The target is a bacterial carrier domain-containing protein.

Target sequence: MYLEIQETLKQFISEELLNTRDTIDGDDNLLIDGMVDSIGMLRLVAFIEESYNLKVPYEDLTIENFGTVTVIADYLQRRQVSKN

Starting antibody Fv, numbered sequentially along its heavy (H:) and light (L:) chains: VH: QVQLQQSDAELVKPGASVKISCKASGYTFTRPFIHWVKQKPEQGLEWIGYIILENGDTKYNEKFKGKATLTADKSSSTAYMQLNSLTSEDSAVYFCKMIRNGYWGQGTTLTVSS VL: DIVMTQSQKFMSTSLGNRVSVTCKASQNVRIAVAWFQQKPGQSPKTLIYSASNRYSGVPDRFTGSGSGTDFTLTINNVQSEDLAEYFCQQDYEYPLTFGGGTKLEIK

This is the structural model for those sequences.
Amino acid sequence: MYLEIQETLKQFISEELLNTRDTIDGDDNLLIDGMVDSIGMLRLVAFIEESYNLKVPYEDLTIENFGTVTVIADYLQRRQVSKN
Amino acid sequence: QVQLQQSDAELVKPGASVKISCKASGYTFTRPFIHWVKQKPEQGLEWIGYIILENGDTKYNEKFKGKATLTADKSSSTAYMQLNSLTSEDSAVYFCKMIRNGYWGQGTTLTVSS
Amino acid sequence: DIVMTQSQKFMSTSLGNRVSVTCKASQNVRIAVAWFQQKPGQSPKTLIYSASNRYSGVPDRFTGSGSGTDFTLTINNVQSEDLAEYFCQQDYEYPLTFGGGTKLEIK
Repeated sequence: MYLEIQETLKQFISEELLNTRDTIDGDDNLLIDGMVDSIGMLRLVAFIEESYNLKVPYEDLTIENFGTVTVIADYLQRRQVSKN
Repeated sequence: QVQLQQSDAELVKPGASVKISCKASGYTFTRPFIHWVKQKPEQGLEWIGYIILENGDTKYNEKFKGKATLTADKSSSTAYMQLNSLTSEDSAVYFCKMIRNGYWGQGTTLTVSS
Repeated sequence: DIVMTQSQKFMSTSLGNRVSVTCKASQNVRIAVAWFQQKPGQSPKTLIYSASNRYSGVPDRFTGSGSGTDFTLTINNVQSEDLAEYFCQQDYEYPLTFGGGTKLEIK
């Protein structure tokens, strides 16, 4: 599931948030470099919640959990999202 | 519940091409990845690549570029794998699978024989 | 490519015992490891994802553990239906790669 989560998130970020066909790297900084602004992050969280049928607590919206696609994938695996 | 139904076994001659199908049903998510895996008798498993049914996007194992071509029909939720220029080394059981929910197709046996 | 090594090709045990199948990755794959069961003449069945999480319908006597490079599938209270081959797989980076398999026999 780890790679599929990453591919799904990369495609959403590129196509829906950045409006490009270029692929981002899993270790690209989403928040620190400003690639995704706060509205984009809310859209990304909404997409994650819908795609994986889970709720992301506000406390979990940290750089450690959401700073890159790689760490988001780690977070989602810990939340056991593969059951859906 | 998710089901992956593969096409029937194939017996073909060297040099031919074959197209194996994998019909997916019972999933509720919008972006199903269909992975293809090769298993030779008494051997391990090799990943061939994936296709995303929703948009047709693919990724290939470098070893299978030029050998395998992955396509999909979104309206029928069916993935296809075409294998070209067949040799005896292509004789194997081929599986499709969805990693997200852990389901495997029943397998399609390909026999390449003169 | 990441090499997944299952050093034990064959293992033998008795009903009710505990057995551990090991898998070693050639580099750090964090927790991105899955385990499969394949009975003769059948398609594989996925048991474990993300190193330790069971798929729906998998008995709780199957447990996965490990992170980084060393991973273990433990079968507690081995049953006759557990006679199968067990594979690990990494999905940390492409291409996806599999261990060579471990055949479990019950004596």

All structures and effects on binding described here are computed predictions, not laboratory measurements.

## Mutant 1

The changes are H:Ile52→Lys + L:Tyr92→Trp. The isoleucine, in CDR-H2, has no lasting target contact, while the CDR-L3 tyrosine rests against target Tyr2. Following these changes, the target is predicted to be bound about as well as by the starting design, which remains the template for further changes.

Tryptophan keeps the Tyr2 contact. Lysine gains a hydrogen bond to target Gln11 as H:Arg31 loses one, suggesting an exchange of donors with little net gain.

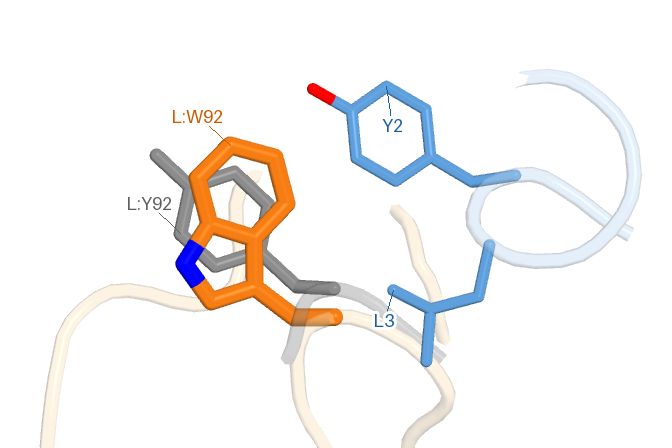
L:Tyr92→Trp beside target Tyr2 and Leu3, with the old side chain gray, the new one orange and target residues blue. The close-ups each come from a single predicted structure, whose polar contacts are dashed; a bond that most other predictions lack is treated as absent in the text.

## Mutant 2

L:Asp91→Phe replaces a CDR-L3 carboxylate that hydrogen-bonds to the backbone of target Met1 and Tyr2. The predicted effect on binding is severely detrimental. No reliable bound arrangement emerges, probably because the bulky ring cannot accept those bonds from the target's amino-terminal end.

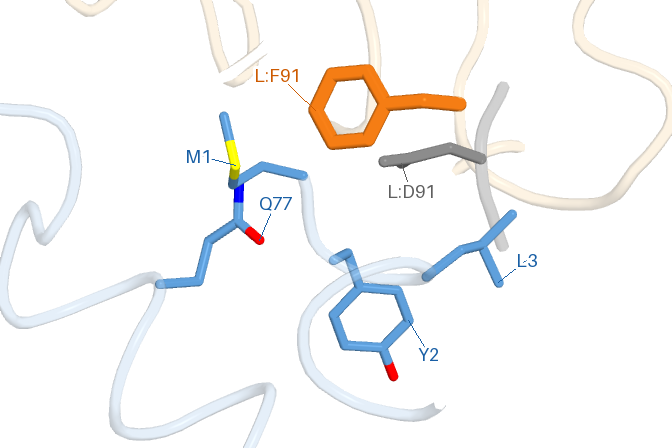
L:Asp91→Phe with target Met1, Tyr2, Leu3 and Gln77.

## Mutant 3

L:Tyr49→Val + L:Tyr92→Trp alters a framework tyrosine that touches and hydrogen-bonds to target Ser82, along with the ring against target Tyr2. Versus the template, this mutant is expected to bind far worse, and its placement is uncertain. Since the tryptophan is tolerated in mutant 1, suspicion falls on the short, nonpolar valine.

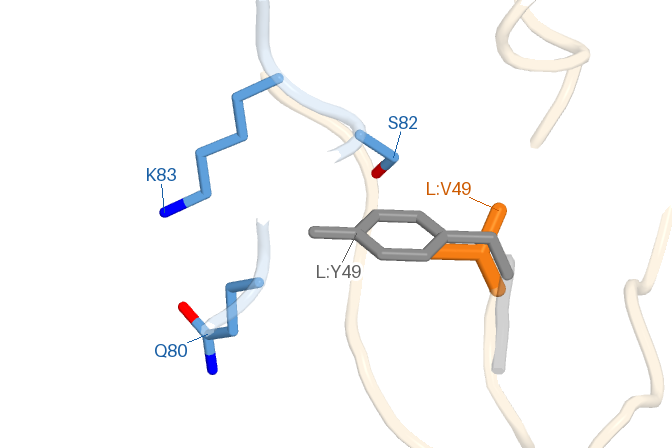
L:Tyr49→Val, superimposed on the template's pose, near target Gln80, Ser82 and Lys83.

## Mutant 4

H:Ile99→Glu changes a CDR-H3 residue lying against target Met1. Here the prediction is that binding rises, and the mutant becomes the template.

Glutamate still touches Met1 and adds a hydrogen bond to its backbone. A carboxylate should suit the positively charged amino terminus, apparently enough to outweigh the like charge of nearby target Glu4 and the loss of that residue's bond to H:His35.

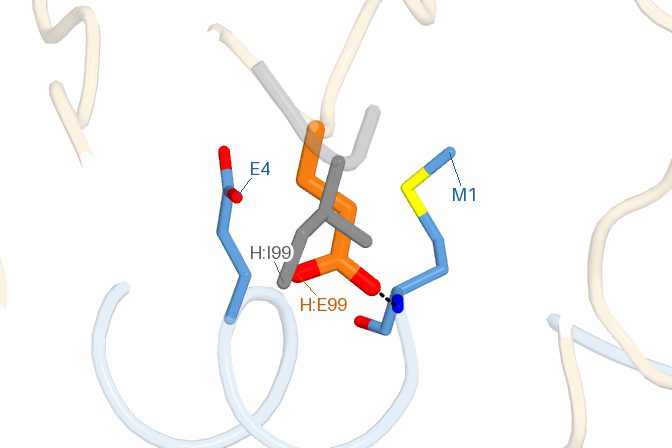
H:Ile99→Glu with target Met1 and Glu4.

## Mutant 5

In H:Arg31→Val + H:Asn55→Leu, the outgoing CDR-H1 arginine hydrogen-bonds to target Gln11 and forms a salt bridge with target Glu15. The CDR-H2 asparagine only grazes Gln11. Following these changes, the target is predicted to be bound less well than by the template.

Valine meets target Thr8, and leucine settles against Gln11. This nonpolar packing seems a poor substitute for the arginine's polar bonds, although the two changes cannot be separated.

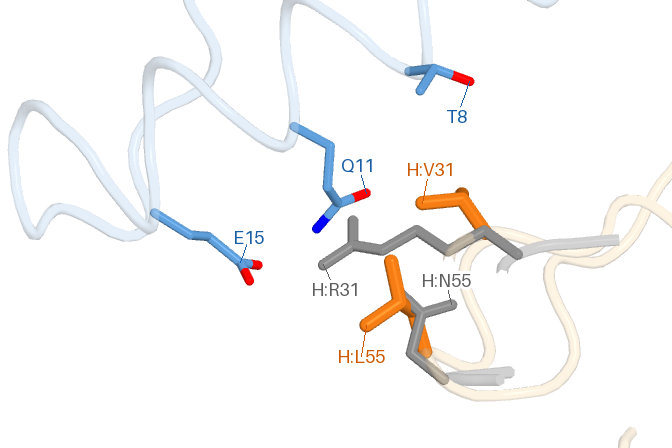
H:Arg31→Val + H:Asn55→Leu with target Thr8, Gln11 and Glu15.

## Mutant 6

L:Ala32→Leu + L:Asn53→Gly replaces a CDR-L1 alanine touching target Tyr2 and a CDR-L2 asparagine touching target Gln80. The computed effect on binding is detrimental.

Leucine reaches target Tyr2 and Gln77, but L:Asp91 and L:Tyr92 lose their packing against Tyr2, and glycine gives up Gln80. Crowding around Tyr2, the missing asparagine, or both may be responsible.

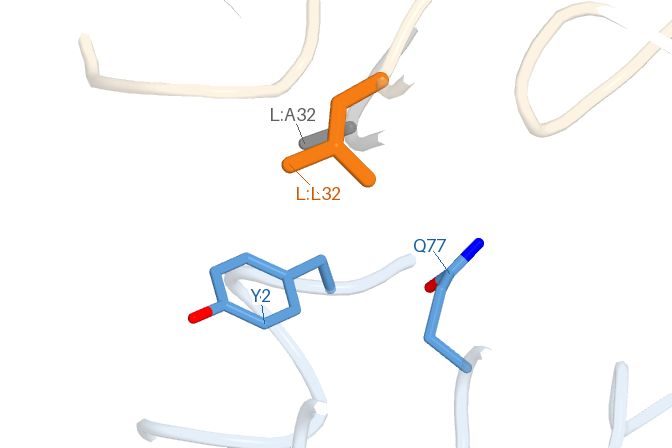
L:Ala32→Leu with target Tyr2 and Gln77.

## Mutant 7

H:Phe33→Val removes a CDR-H1 ring that lies across Glu4 and Glu7 in the target's first helix. Compared with the template, modelled binding is far weaker, with no dependable docking. Valine is probably too small to cover the aliphatic stems of both glutamates.

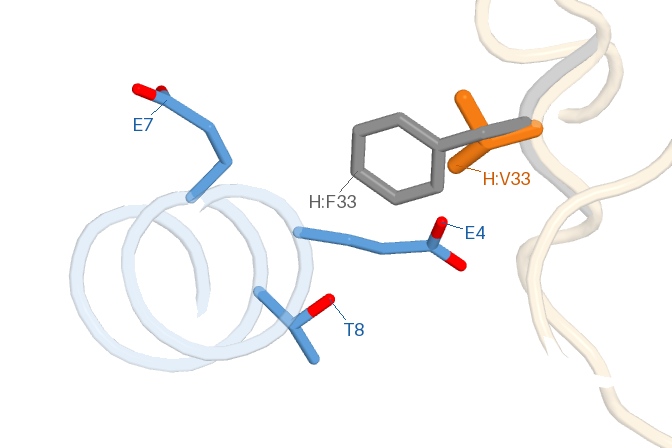
H:Phe33→Val, overlaid on the template's pose, with target Glu4, Glu7 and Thr8.

## Mutant 8

L:Ser50→Gln lengthens a CDR-L2 residue that touches and hydrogen-bonds to target Gln77. The prediction is that binding falls sharply.

Glutamine retains the contact without the bond, and L:Asn53 leaves target Gln80. The longer side chain probably overshoots a partner well placed for a short hydroxyl.

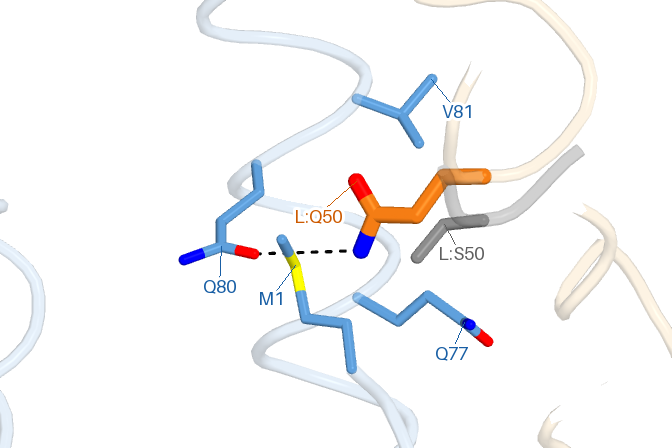
L:Ser50→Gln with target Met1, Gln77, Gln80 and Val81.

## Mutant 9

L:Ile31→Leu moves the branch point of a CDR-L1 side chain resting on target Gln77. Following this change, the target is expected to be bound better, and the leucine joins H:Glu99 in the template.

Leucine itself only brushes target Gln77 and Arg78, while H:Val2 and H:Thr28 pick up the target's terminal Asn84. The local contacts do not explain the gain.

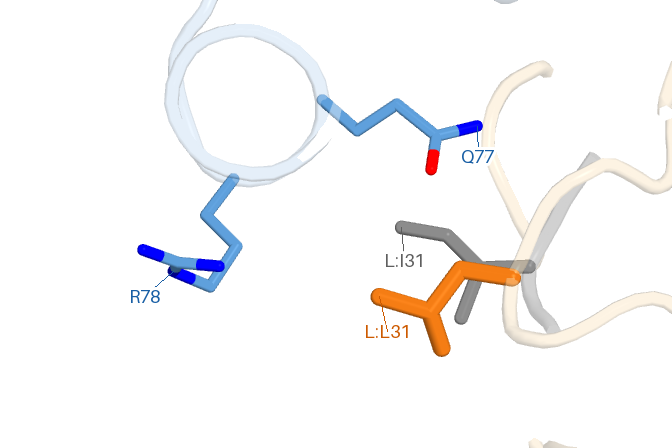
L:Ile31→Leu with target Gln77 and Arg78.

## Mutant 10

L:Ser50→Gly deletes the side chain that touches and bonds to target Gln77. The modelled effect on binding is unfavorable.

Glycine bonds to Gln77 through its backbone but supplies no packing. Together with mutant 8, this suggests that serine has both the size and the polarity for the site.

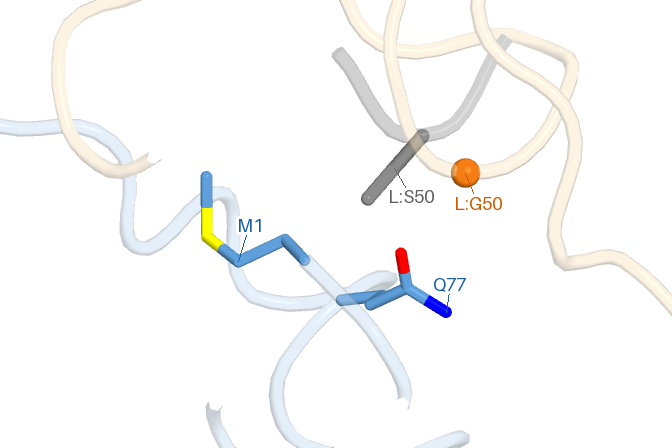
L:Ser50→Gly with target Met1 and Gln77.

## Mutant 11

H:Arg31→Ile replaces the arginine that donates a hydrogen bond to target Gln11. Versus the template, the mutant is predicted to bind worse.

Isoleucine lies against target Thr8 and Gln11, while neighboring CDR-H1 residues lose contacts with target Lys83 and Asn84. As with valine, a short hydrocarbon seems inadequate on this largely polar patch.

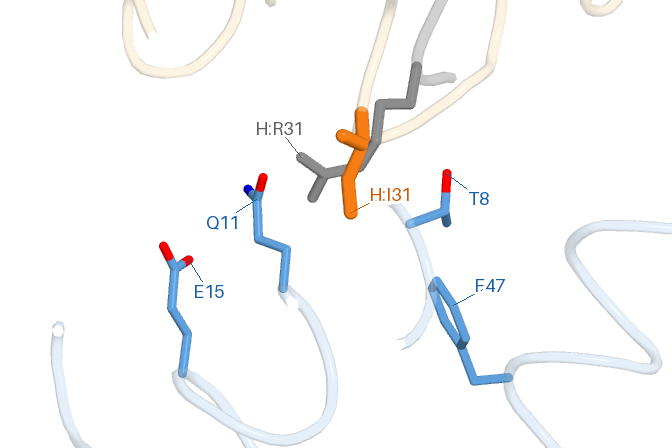
H:Arg31→Ile with target Thr8, Gln11, Glu15 and Phe47.

## Mutant 12

In L:Leu31→Phe + L:Tyr49→Arg, the outgoing leucine skims target Gln77 and Arg78. The tyrosine covers target Met1, Val81 and Ser82, and hydrogen-bonds to Gln80 and the adjoining backbone. The forecast for this pair is a steep drop in binding.

Phenylalanine scarcely reaches Gln77, and arginine keeps only Met1. Losing the tyrosine's network is the likelier cause, though neither change is tested alone.

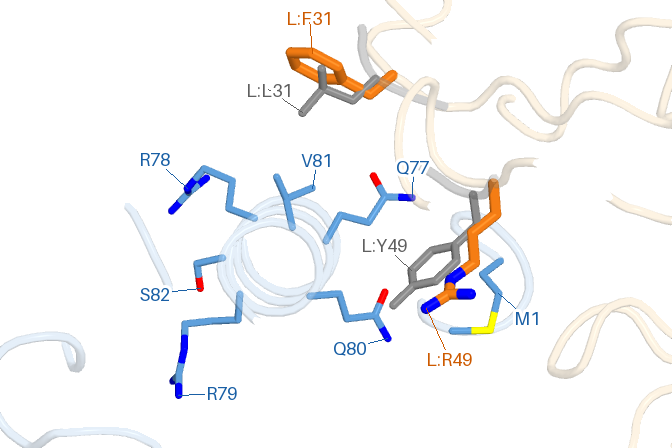
L:Leu31→Phe + L:Tyr49→Arg with target Met1 and Gln77 through Ser82.

## Mutant 13

L:Tyr94→Ala truncates the CDR-L3 ring that covers target Leu3. Following this change, the target is expected to be held less tightly than by the template. Alanine hardly reaches Leu3, so lost hydrophobic burial is a plausible reason.

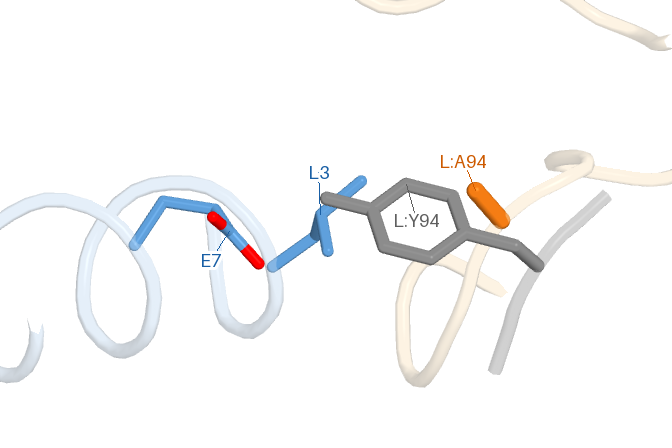
L:Tyr94→Ala with target Leu3 and Glu7.

## Mutant 14

H:Phe33→Ile + L:Tyr49→Phe removes the ring over target Glu4 and Glu7, and the hydroxyl bonded to target Gln80 through Ser82. The computed effect on binding is strongly detrimental.

No trustworthy complex results. Mutant 7 suggests that losing the heavy-chain ring could suffice, which leaves the hydroxyl's contribution unresolved.

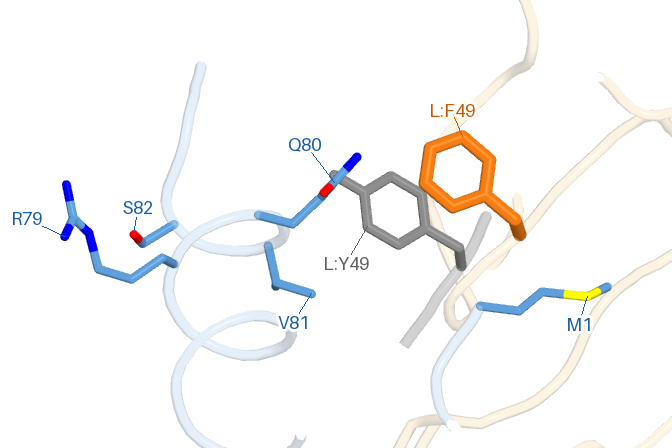
L:Tyr49→Phe with target Met1 and Arg79 through Ser82.

## Mutant 15

L:Arg30→Lys + L:Tyr55→Phe alters a CDR-L1 salt bridge to target Asp74 and a CDR-L2 ring against target Met1 and Ser82. Relative to the template, predicted binding is weaker.

Lysine preserves the salt bridge, whereas phenylalanine makes no persistent contact and heavy-chain contacts with target Asn84 fall away. The tyrosine hydroxyl may help seat its ring, but a cost from lysine cannot be excluded.

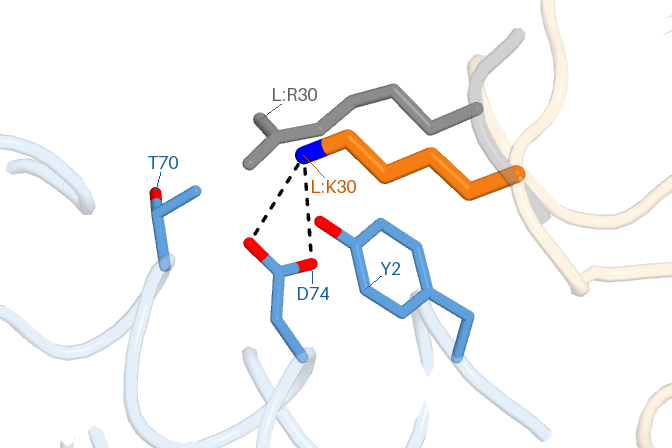
L:Arg30→Lys with target Tyr2, Thr70 and Asp74.

## Mutant 16

H:Arg31→Tyr + H:Asp57→Phe replaces residues in CDR-H1 and CDR-H2 that both hydrogen-bond to target Gln11. The prediction is that binding rises, and both changes are kept.

Tyrosine lies against target Gln11, Phe12 and Phe47 and hydrogen-bonds to Glu15, while phenylalanine covers target Gln11 and Thr23. H:Thr30 and H:Ile52 add further packing. Unlike valine or isoleucine, tyrosine combines a broad surface with a polar tip, which may explain its fit, although the credit belongs to the pair.

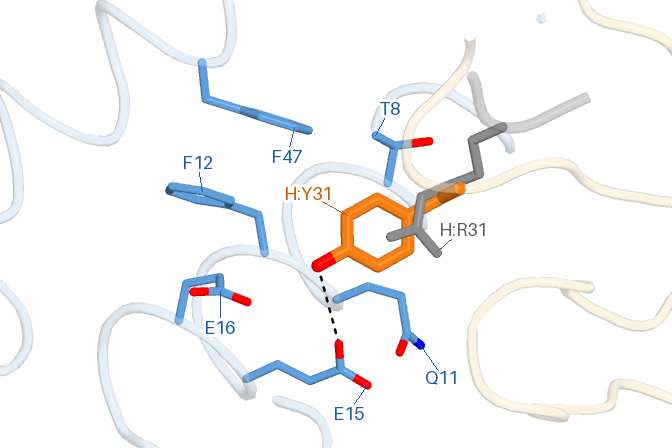
H:Arg31→Tyr with target Gln11, Phe12, Glu15 and Phe47.

## What the predictions favor

The best design carries H:Arg31→Tyr + H:Asp57→Phe + H:Ile99→Glu + L:Ile31→Leu. It is predicted to bind far better than the starting Fv, with a confidently modelled interface.

Its sequence: VH: QVQLQQSDAELVKPGASVKISCKASGYTFTYPFIHWVKQKPEQGLEWIGYIILENGFTKYNEKFKGKATLTADKSSSTAYMQLNSLTSEDSAVYFCKMERNGYWGQGTTLTVSS VL: DIVMTQSQKFMSTSLGNRVSVTCKASQNVRLAVAWFQQKPGQSPKTLIYSASNRYSGVPDRFTGSGSGTDFTLTINNVQSEDLAEYFCQQDYEYPLTFGGGTKLEIK

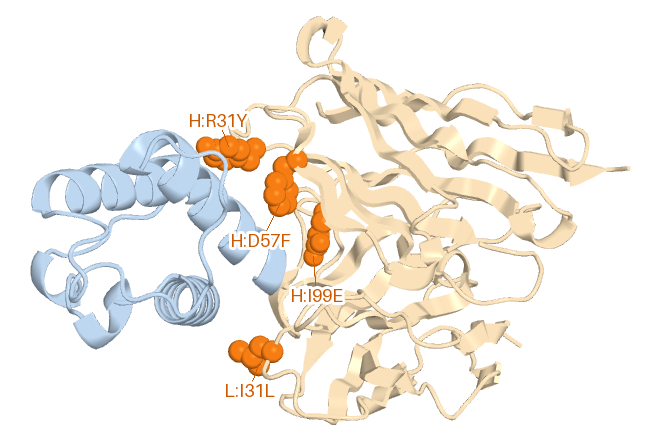
The final complex, with the target pale blue, the binder pale orange and side chains that differ from the start as orange spheres.

At the target's amino terminus, the predictions favor carboxylates that accept backbone hydrogen bonds, supplied by L:Asp91 and H:Glu99. Aromatic rings surround them: L:Tyr49 and L:Tyr55 on target Met1, L:Tyr92 on Tyr2, and L:Tyr94 on Leu3.

Along the target's first helix they favor broad rings, namely H:Phe33 and the pairing of H:Tyr31 with H:Phe57. Near target Gln77 they prefer serine at L:50 and leucine at L:31, while L:Arg30 keeps a positive charge opposite target Asp74.

They disfavor a hydrophobe in place of L:Asp91, small aliphatic residues at H:31, H:33 or L:94, and either lengthening or deleting the L:Ser50 side chain. Enlarging L:Ala32 and replacing L:Tyr49 or L:Tyr55 also look risky, though that evidence comes only from paired changes.